The target is a conjugative transposon protein from Bacillota, possibly a single domain of it.

Target sequence: MELKYVVPNMEKTFGNLEYAGEGNIEQRRVNGRNTILSRSYNLYSDIQRADDIIVILPVEAGEKHFEVEKRVKLINSRITAEGYKIGNRGFTNYILHADDMIEA

Starting nanobody, numbered sequentially along the chain: QVQLVETGGGLVQPGGSLRLSCTASGFTFSNHMMHWVRQAPGKGLEWLSGIRPSGKRTFYADSVKGRFTISRDNAKNTLYLQMNSLQPDDTAVYFCAKKDRRSYRPGDFYWGQGTQVTVSS

Modelled complex:
Amino acid sequence: MELKYVVPNMEKTFGNLEYAGEGNIEQRRVNGRNTILSRSYNLYSDIQRADDIIVILPVEAGEKHFEVEKRVKLINSRITAEGYKIGNRGFTNYILHADDMIEA
Amino acid sequence: QVQLVETGGGLVQPGGSLRLSCTASGFTFSNHMMHWVRQAPGKGLEWLSGIRPSGKRTFYADSVKGRFTISRDNAKNTLYLQMNSLQPDDTAVYFCAKKDRRSYRPGDFYWGQGTQVTVSS
């Protein structure tokens, strides 16, 4: 079975989210110009206490600027899975996407 | 280059106290949540505590809650762990850690070389 994505229960999975800073910008070169495809941001979770959470937003969400530790929420969140290997061992990344991020 | 250096370990008797320090460089310390983890002999890594960039919110594993206190001094780029009521089960190498934000992989952290804490009679 292959899943395109799952829709998480955000409150049970992440609880309260806080802004933690800008992440990476994904770009692709088209006709000699760089086109922004997505922007990522770092978040803190009350439940995922031992990790930073990365969320990917589409370009349509615009640039996000918040103070660090500002309470935020995600609009239409979903999780995709991506496999990778270290040596002969297979692992899975879980990648968080949303349509938008706003003040909570 | 991210660099984390733990100090303050040593030999203590059961019931004793130690204060660990972690000096950070190569990143903007005040923008990152920081963590303490430990590894007991023959065991895996155990997350102990975390602290928000501002220092206003702290989190503890049940195994150390009430005995350990995490703190930070952002002006000195330094993270602390005050450890009280130490018991032989607290014997481990202690590391400070920060998340590698360039990685989606769970558990991708920078850590230092660690500092040994030994609790023994």

All structures here, and whether each change helps or hurts binding, are computed predictions that no measurement has confirmed.

The first mutant makes two replacements in the nanobody's CDR3 loop, Lys99Ile and Gly107Phe, and it underperforms the starting design in silico by a wide margin. Lys99 lies against the target's Asp51 and Asp52 and forms a salt bridge with Asp51, which Gly107 only grazes. The mutant cannot be placed reliably on the target, so its contacts are unknown. Losing a positive charge and bringing greasy side chains to an acidic patch are both plausible causes. The starting design remains the running best.

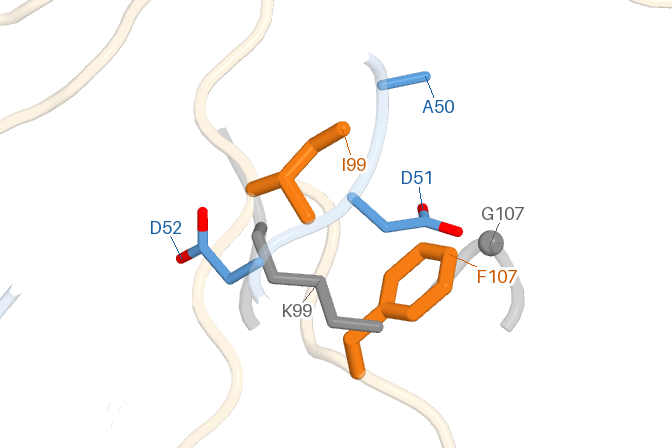
Lys99Ile and Gly107Phe, with old side chains in gray, new ones in orange, and the target's Ala50, Asp51 and Asp52 in blue. Each close-up shows one of several predicted models, with close polar atoms joined by dashes; a bond that most other predictions lack is treated as absent in the text.

Phe109Tyr, also in CDR3, performs about level with the running best in silico. The phenylalanine brushes the target's Ala50 and Asp51, while tyrosine, with its extra hydroxyl, hydrogen-bonds to the backbone of Ala50. That bond may only repay the cost of taking the hydroxyl out of water. Phe109 stays.

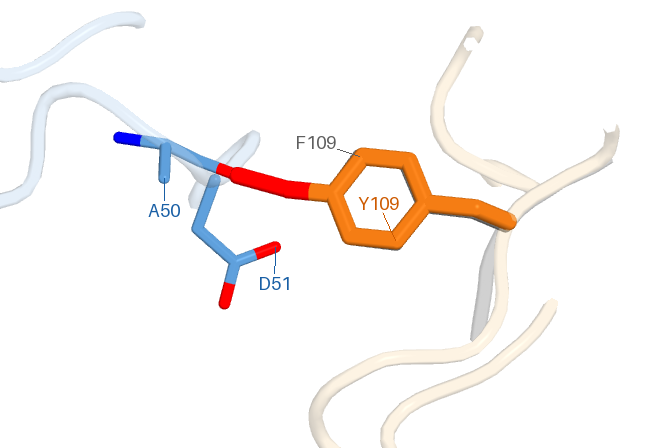
Phe109Tyr beside the target's Ala50 and Asp51.

With Lys99Arg, the nanobody outperforms the running best in silico. Arginine keeps lysine's salt bridge to the target's Asp51 and its contact with Asp52, and its broad, flat charged group may fit these neighboring acids better. Elsewhere, the binder's Tyr104 leaves the target's Ile56 and picks up Asn24 and Ser40, while the binder's Lys65 comes near the like-charged target residue Arg49. Arg99 is carried forward.

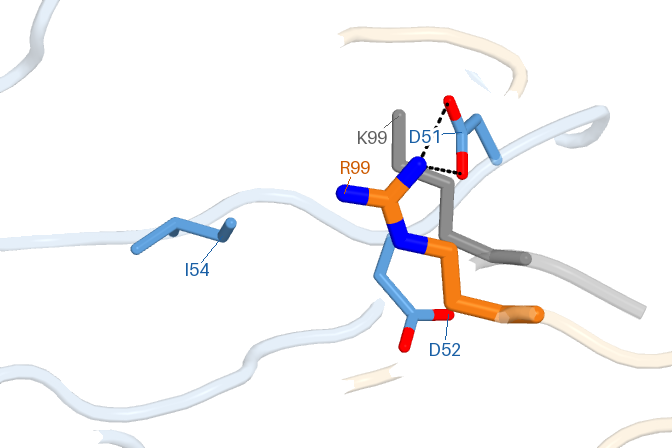
Lys99Arg with the target's Asp51, Asp52 and Ile54.

Tried on this new background, Phe109Tyr underperforms in silico. Tyrosine again bonds to the backbone of the target's Ala50, but it gives up the packing that Phe109 now has against Asp51. The binder's Gly107 also loses a backbone hydrogen bond to that aspartate, so the new bond may cost more than it returns. The replacement is dropped.

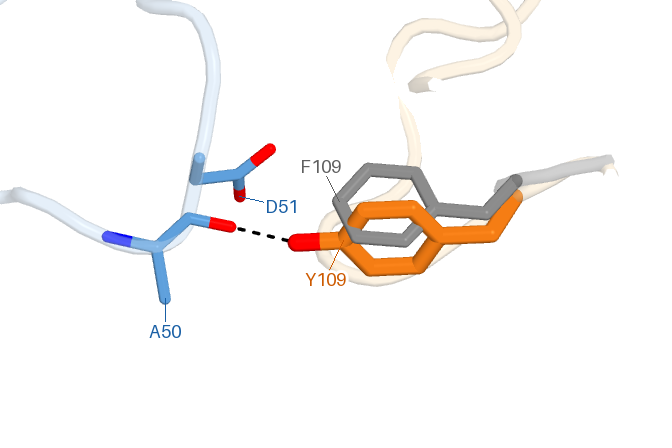
Phe109Tyr near Ala50 and Asp51 of the target.

A mutant combining Arg57Lys in CDR2 with Gly107Leu in CDR3 outperforms the running best in silico. Lysine preserves arginine's salt bridges to the target's Glu18 and Asp46. Leucine keeps the backbone hydrogen bond to the target's Asp51 and adds packing against it. The rest of CDR3 adjusts: Arg101 and Arg102 gain backbone hydrogen bonds to the target's Asn42 and Asn24, respectively, though Arg101 loses its salt bridge to Asp52. Leucine's added packing is a tempting explanation, but this mutant cannot separate the two replacements. Both are kept.

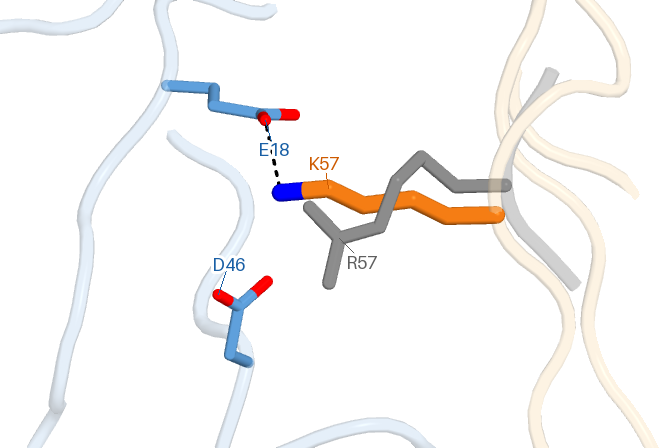
Arg57Lys with the target's Glu18 and Asp46.

Ser54Asn in CDR2, paired with Leu107Asn, underperforms heavily in silico. Asn54 retains serine's hydrogen bonds to the target's Glu69 and also presses against it, while the binder's Arg52 loses its contact with that glutamate. Asn107 holds the backbone bond to the target's Asp51 but lacks leucine's packing. Crowding at Glu69 and a looser fit at Asp51 could both contribute, though such modest changes do not fully explain so large a drop. Neither replacement is kept.

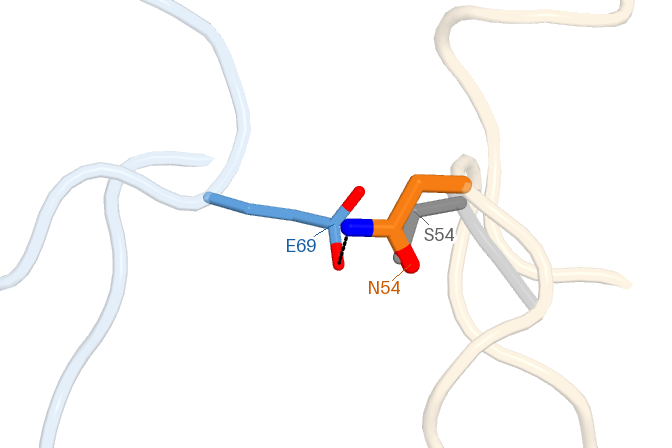
Ser54Asn next to the target's Glu69.

Phe109Tyr returns, now alongside Lys57 and Leu107, and roughly matches the running best in silico. Once more it exchanges packing against the target's Asp51 for a hydrogen bond to the Ala50 backbone. The binder's Arg101 recovers its salt bridge to the target's Asp52 but loses its backbone bond to Asn42. On three backgrounds, the extra hydrogen bond has brought no predicted benefit, and phenylalanine remains.

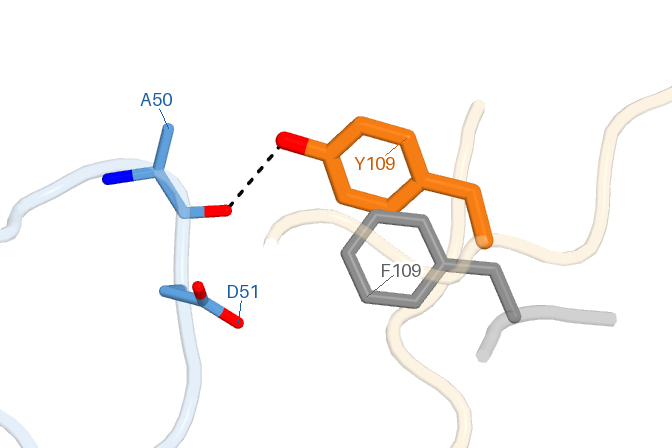
Phe109Tyr shown with target residues Ala50 and Asp51.

Together, Arg52Lys in CDR2 and Arg101Thr in CDR3 underperform in silico. Arg52 forms salt bridges with the target's Glu18 and Asp46, whereas lysine reaches only Glu18, and the binder's Lys57 loses its bridges to both. Threonine at 101 still holds the target's Asn42 but lacks the long arginine's hydrogen bonds to Tyr44 and the Ala20 backbone. Each replacement thins a polar network, so either could be responsible. Both arginines stay.

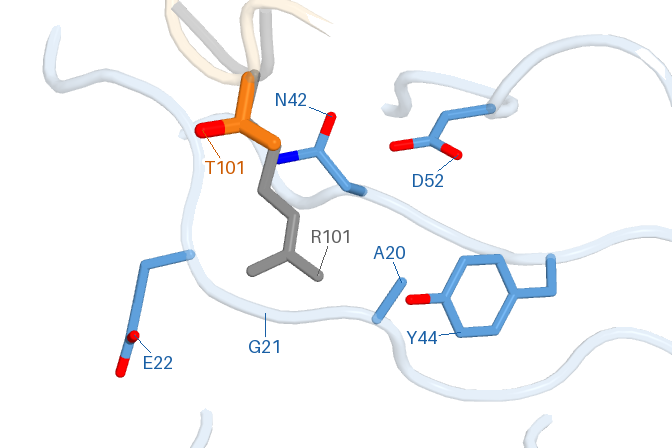
Arg101Thr among the target's Ala20, Gly21, Glu22, Asn42, Tyr44 and Asp52.

The CDR3 mutant carrying Tyr104Gln and Arg105Ala underperforms the running best in silico. Tyr104 rests against the target's Asn24, Ser40 and Ile54 and makes a backbone hydrogen bond with Asn93, while glutamine offers only a hydrogen bond to Asn93. Arg105 leans on the target's Tyr84, and alanine finds no lasting partner. The loss of packing from these large side chains probably matters, though their shares are unknown. The mutant is set aside.

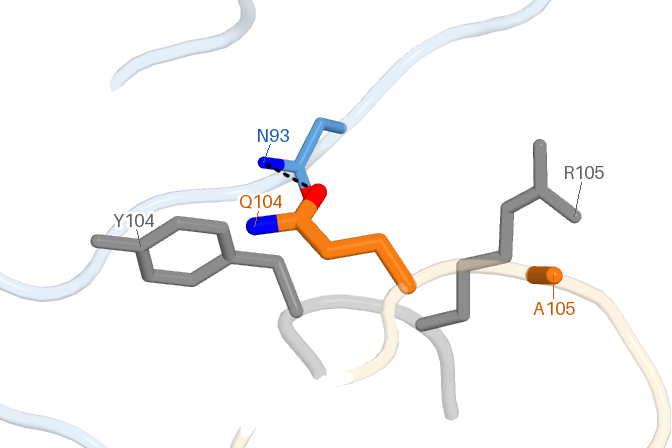
Tyr104Gln and Arg105Ala near the target's Asn93, with the old binder laid onto the new pose.

Asp100Val and Arg102Gly, in the same loop, give a mutant that outperforms the running best in silico. Neither aspartate nor valine at 100 touches the target consistently. Arg102 hydrogen-bonds with the target's Gly23 and Asn24, whereas glycine merely skims Asn42 and Ile54, so the direct contacts do not explain the gain. Nearby, the binder's Arg101 trades its backbone bond to the target's Asn42 for packing against Ala20 and a salt bridge to Asp52, and the binder's Phe59 meets the target's Asp46. Perhaps the altered loop settles more comfortably. Both replacements join the running best.

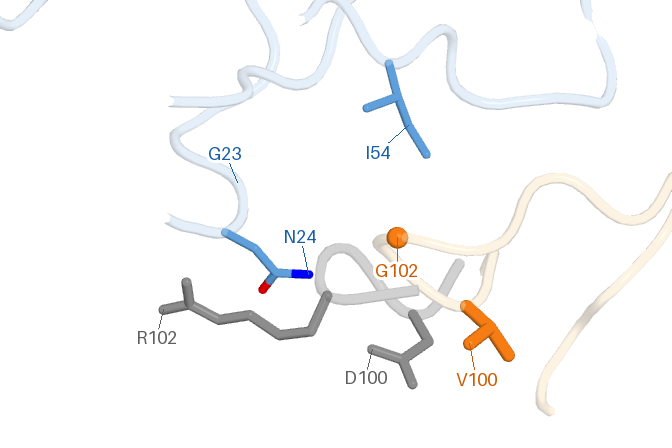
Arg102Gly and Asp100Val with the target's Gly23, Asn24 and Ile54.

Combining Ser30Arg in CDR1 with Lys57Arg leaves performance in silico about unchanged. Position 30 has no stable contact with the target as either residue. Arg57 makes the same salt bridges to the target's Glu18 and Asp46 as lysine, although the binder's Arg52 lets go of Asp46. Neither replacement is adopted.

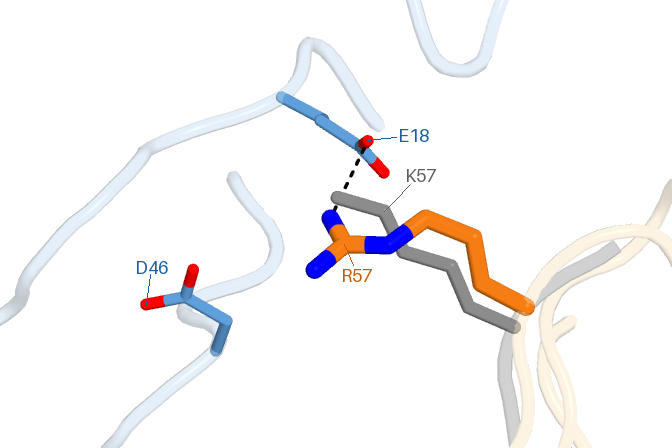
Lys57Arg beside the target's Glu18 and Asp46.

Pro53His in CDR2 underperforms by a large margin in silico. Proline nestles against the target's Tyr44, Val68 and Glu69. Histidine keeps Val68 and Glu69 and adds a backbone hydrogen bond to the latter, but it loses Tyr44. The binder's Arg52 and Lys57 also lose their salt bridges to the target's Asp46, suggesting that proline's compact, rigid ring helps position its neighbors. Pro53 is retained.

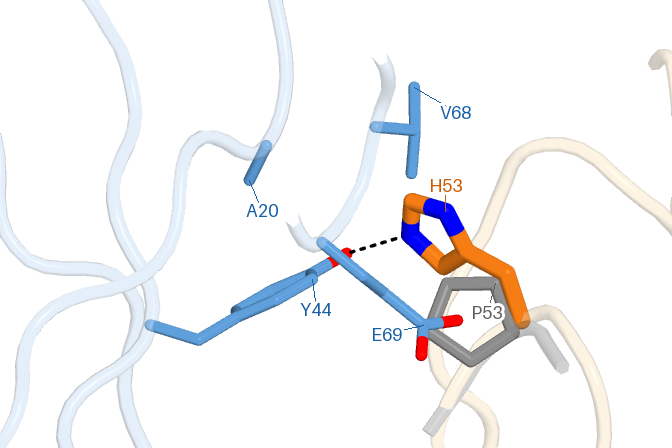
Pro53His among the target's Ala20, Tyr44, Val68 and Glu69.

On its own, Lys57Arg performs on a par with the running best in silico. Both side chains pair with the target's Glu18 and Asp46, and no other contacts change. Either positive residue appears to serve here, which hints that Gly107Leu drove the earlier gain it shared with Arg57Lys. Lys57 stays.

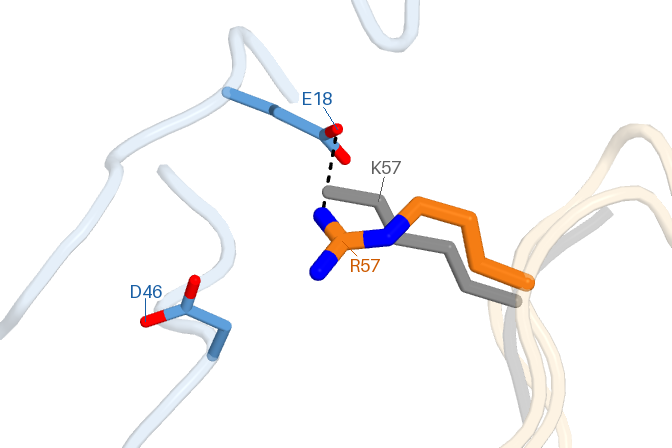
Lys57Arg with target residues Glu18 and Asp46.

A mutant with Met33Val in CDR1 and Ser54Arg in CDR2 underperforms in silico. Valine keeps methionine's packing and backbone hydrogen bond with the target's Tyr44. Where serine hydrogen-bonds to the target's Glu69, arginine forms salt bridges with Glu67 and Glu69 and bonds to the Val68 backbone. These richer contacts do not account for the result. One clue is that the binder's Arg52 loses its packing against Glu69, as in the mutant containing Asn54, so larger residues at 54 may displace it. Valine could also be at fault, and both replacements are discarded.

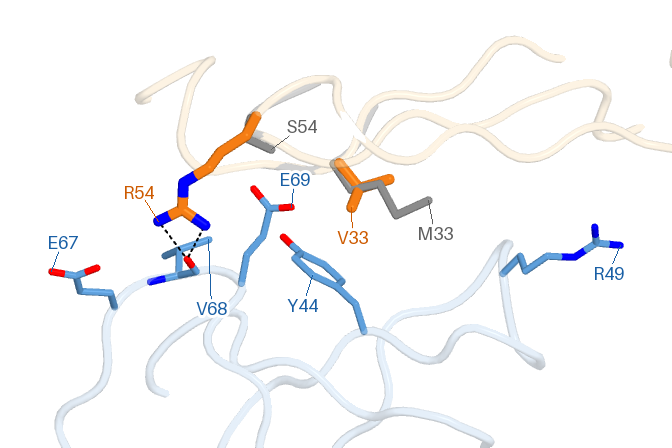
Ser54Arg and Met33Val with the target's Tyr44, Arg49, Glu67, Val68 and Glu69.

When Lys57Arg is paired with Gly102Lys, the mutant underperforms in silico. Arg57 maintains the salt bridges to the target's Glu18 and Asp46, though the binder's Arg52 loses Asp46. Lys102 reaches the target's Asn24, adding packing and a hydrogen bond that glycine lacks. Since Lys57Arg alone makes little difference, Gly102Lys is the likelier cause, perhaps because the loop benefits more from glycine's flexibility than from that contact. The running best is unchanged.

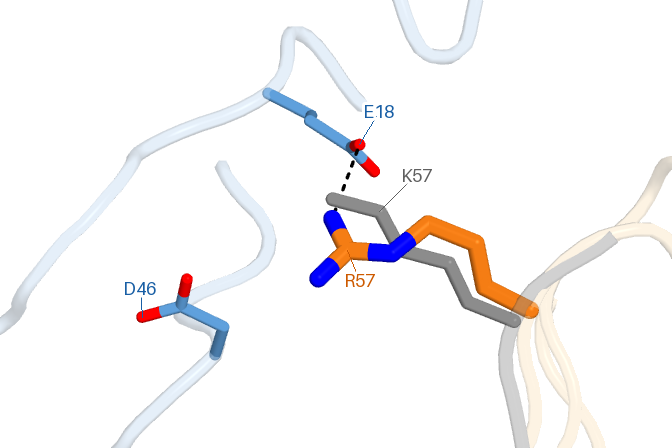
Lys57Arg near Glu18 and Asp46 of the target.

His35Trp in CDR1 underperforms the running best in silico. Histidine sits against the target's Ala50, and the larger tryptophan touches Arg49 as well. However, the binder's framework residues Trp47 and Tyr60 lose their hold on Arg49, and its Phe59 parts from the target's Asp46. The bulky ring seems to gain its contact at its neighbors' expense, and His35 stays.

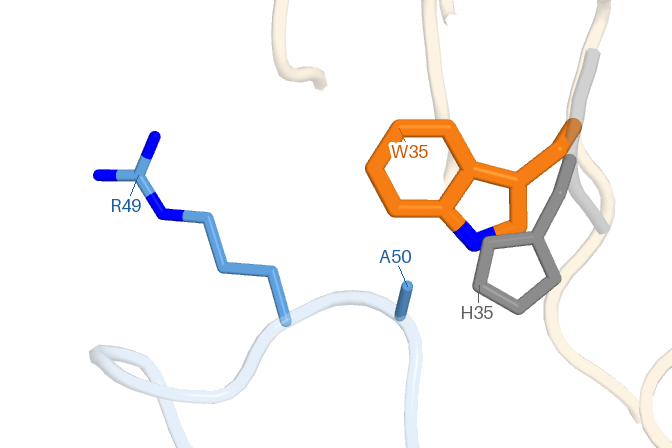
His35Trp beside the target's Arg49 and Ala50.

The best design overall carries Arg57Lys, Lys99Arg, Asp100Val, Arg102Gly and Gly107Leu. It far outperforms the starting nanobody in silico, and its interface is predicted with confidence.

Final sequence: QVQLVETGGGLVQPGGSLRLSCTASGFTFSNHMMHWVRQAPGKGLEWLSGIRPSGKKTFYADSVKGRFTISRDNAKNTLYLQMNSLQPDDTAVYFCAKRVRGSYRPLDFYWGQGTQVTVSS

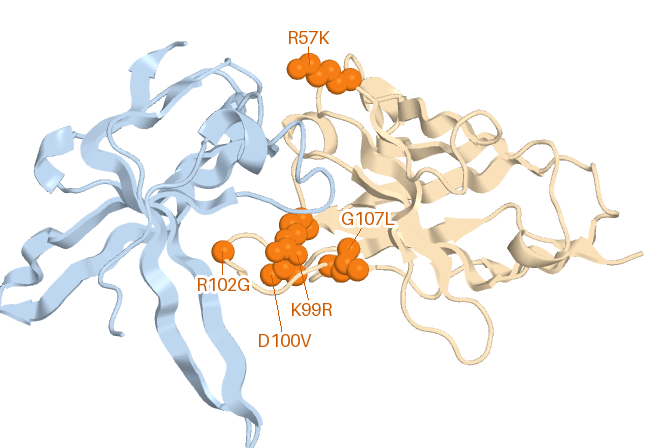
The whole final complex, with the target in pale blue, the binder in pale orange, and side chains that differ from the start as orange spheres.

Against this target, the predictions favor a binder that meets acidic patches with long, positive side chains. That means arginine at 99 for the target's Asp51 and Asp52, arginine at 101 for Asp52, Tyr44 and the Ala20 backbone, and arginine at 52 with either lysine or arginine at 57 for Glu18 and Asp46.

Around those charges, they favor a close fit without crowding. The binder's Met33, rigid Pro53 and small Ser54 cover the target's Tyr44, Val68 and Glu69, while its His35, Trp47, Phe59 and Tyr60 hold the target loop containing Arg49 and Ala50. In CDR3, the favored combination has an aromatic Tyr104 against the target's Ile54, Asn93 and Ile95, leucine at 107 beside the target's Asp51, and valine at 100 together with glycine at 102, possibly for loop shape.

The predictions argue against bulky replacements at binder positions 35 and 53. Less directly, since the evidence comes from paired replacements, they discourage enlarging 54, putting a long side chain at 102, removing the charge at 99 or 101, and trimming 104 and 105. Extra hydrogen bonds or salt bridges, such as those from Tyr109 or Arg54, are no guarantee of better predicted binding, and each is best weighed against the contacts it displaces.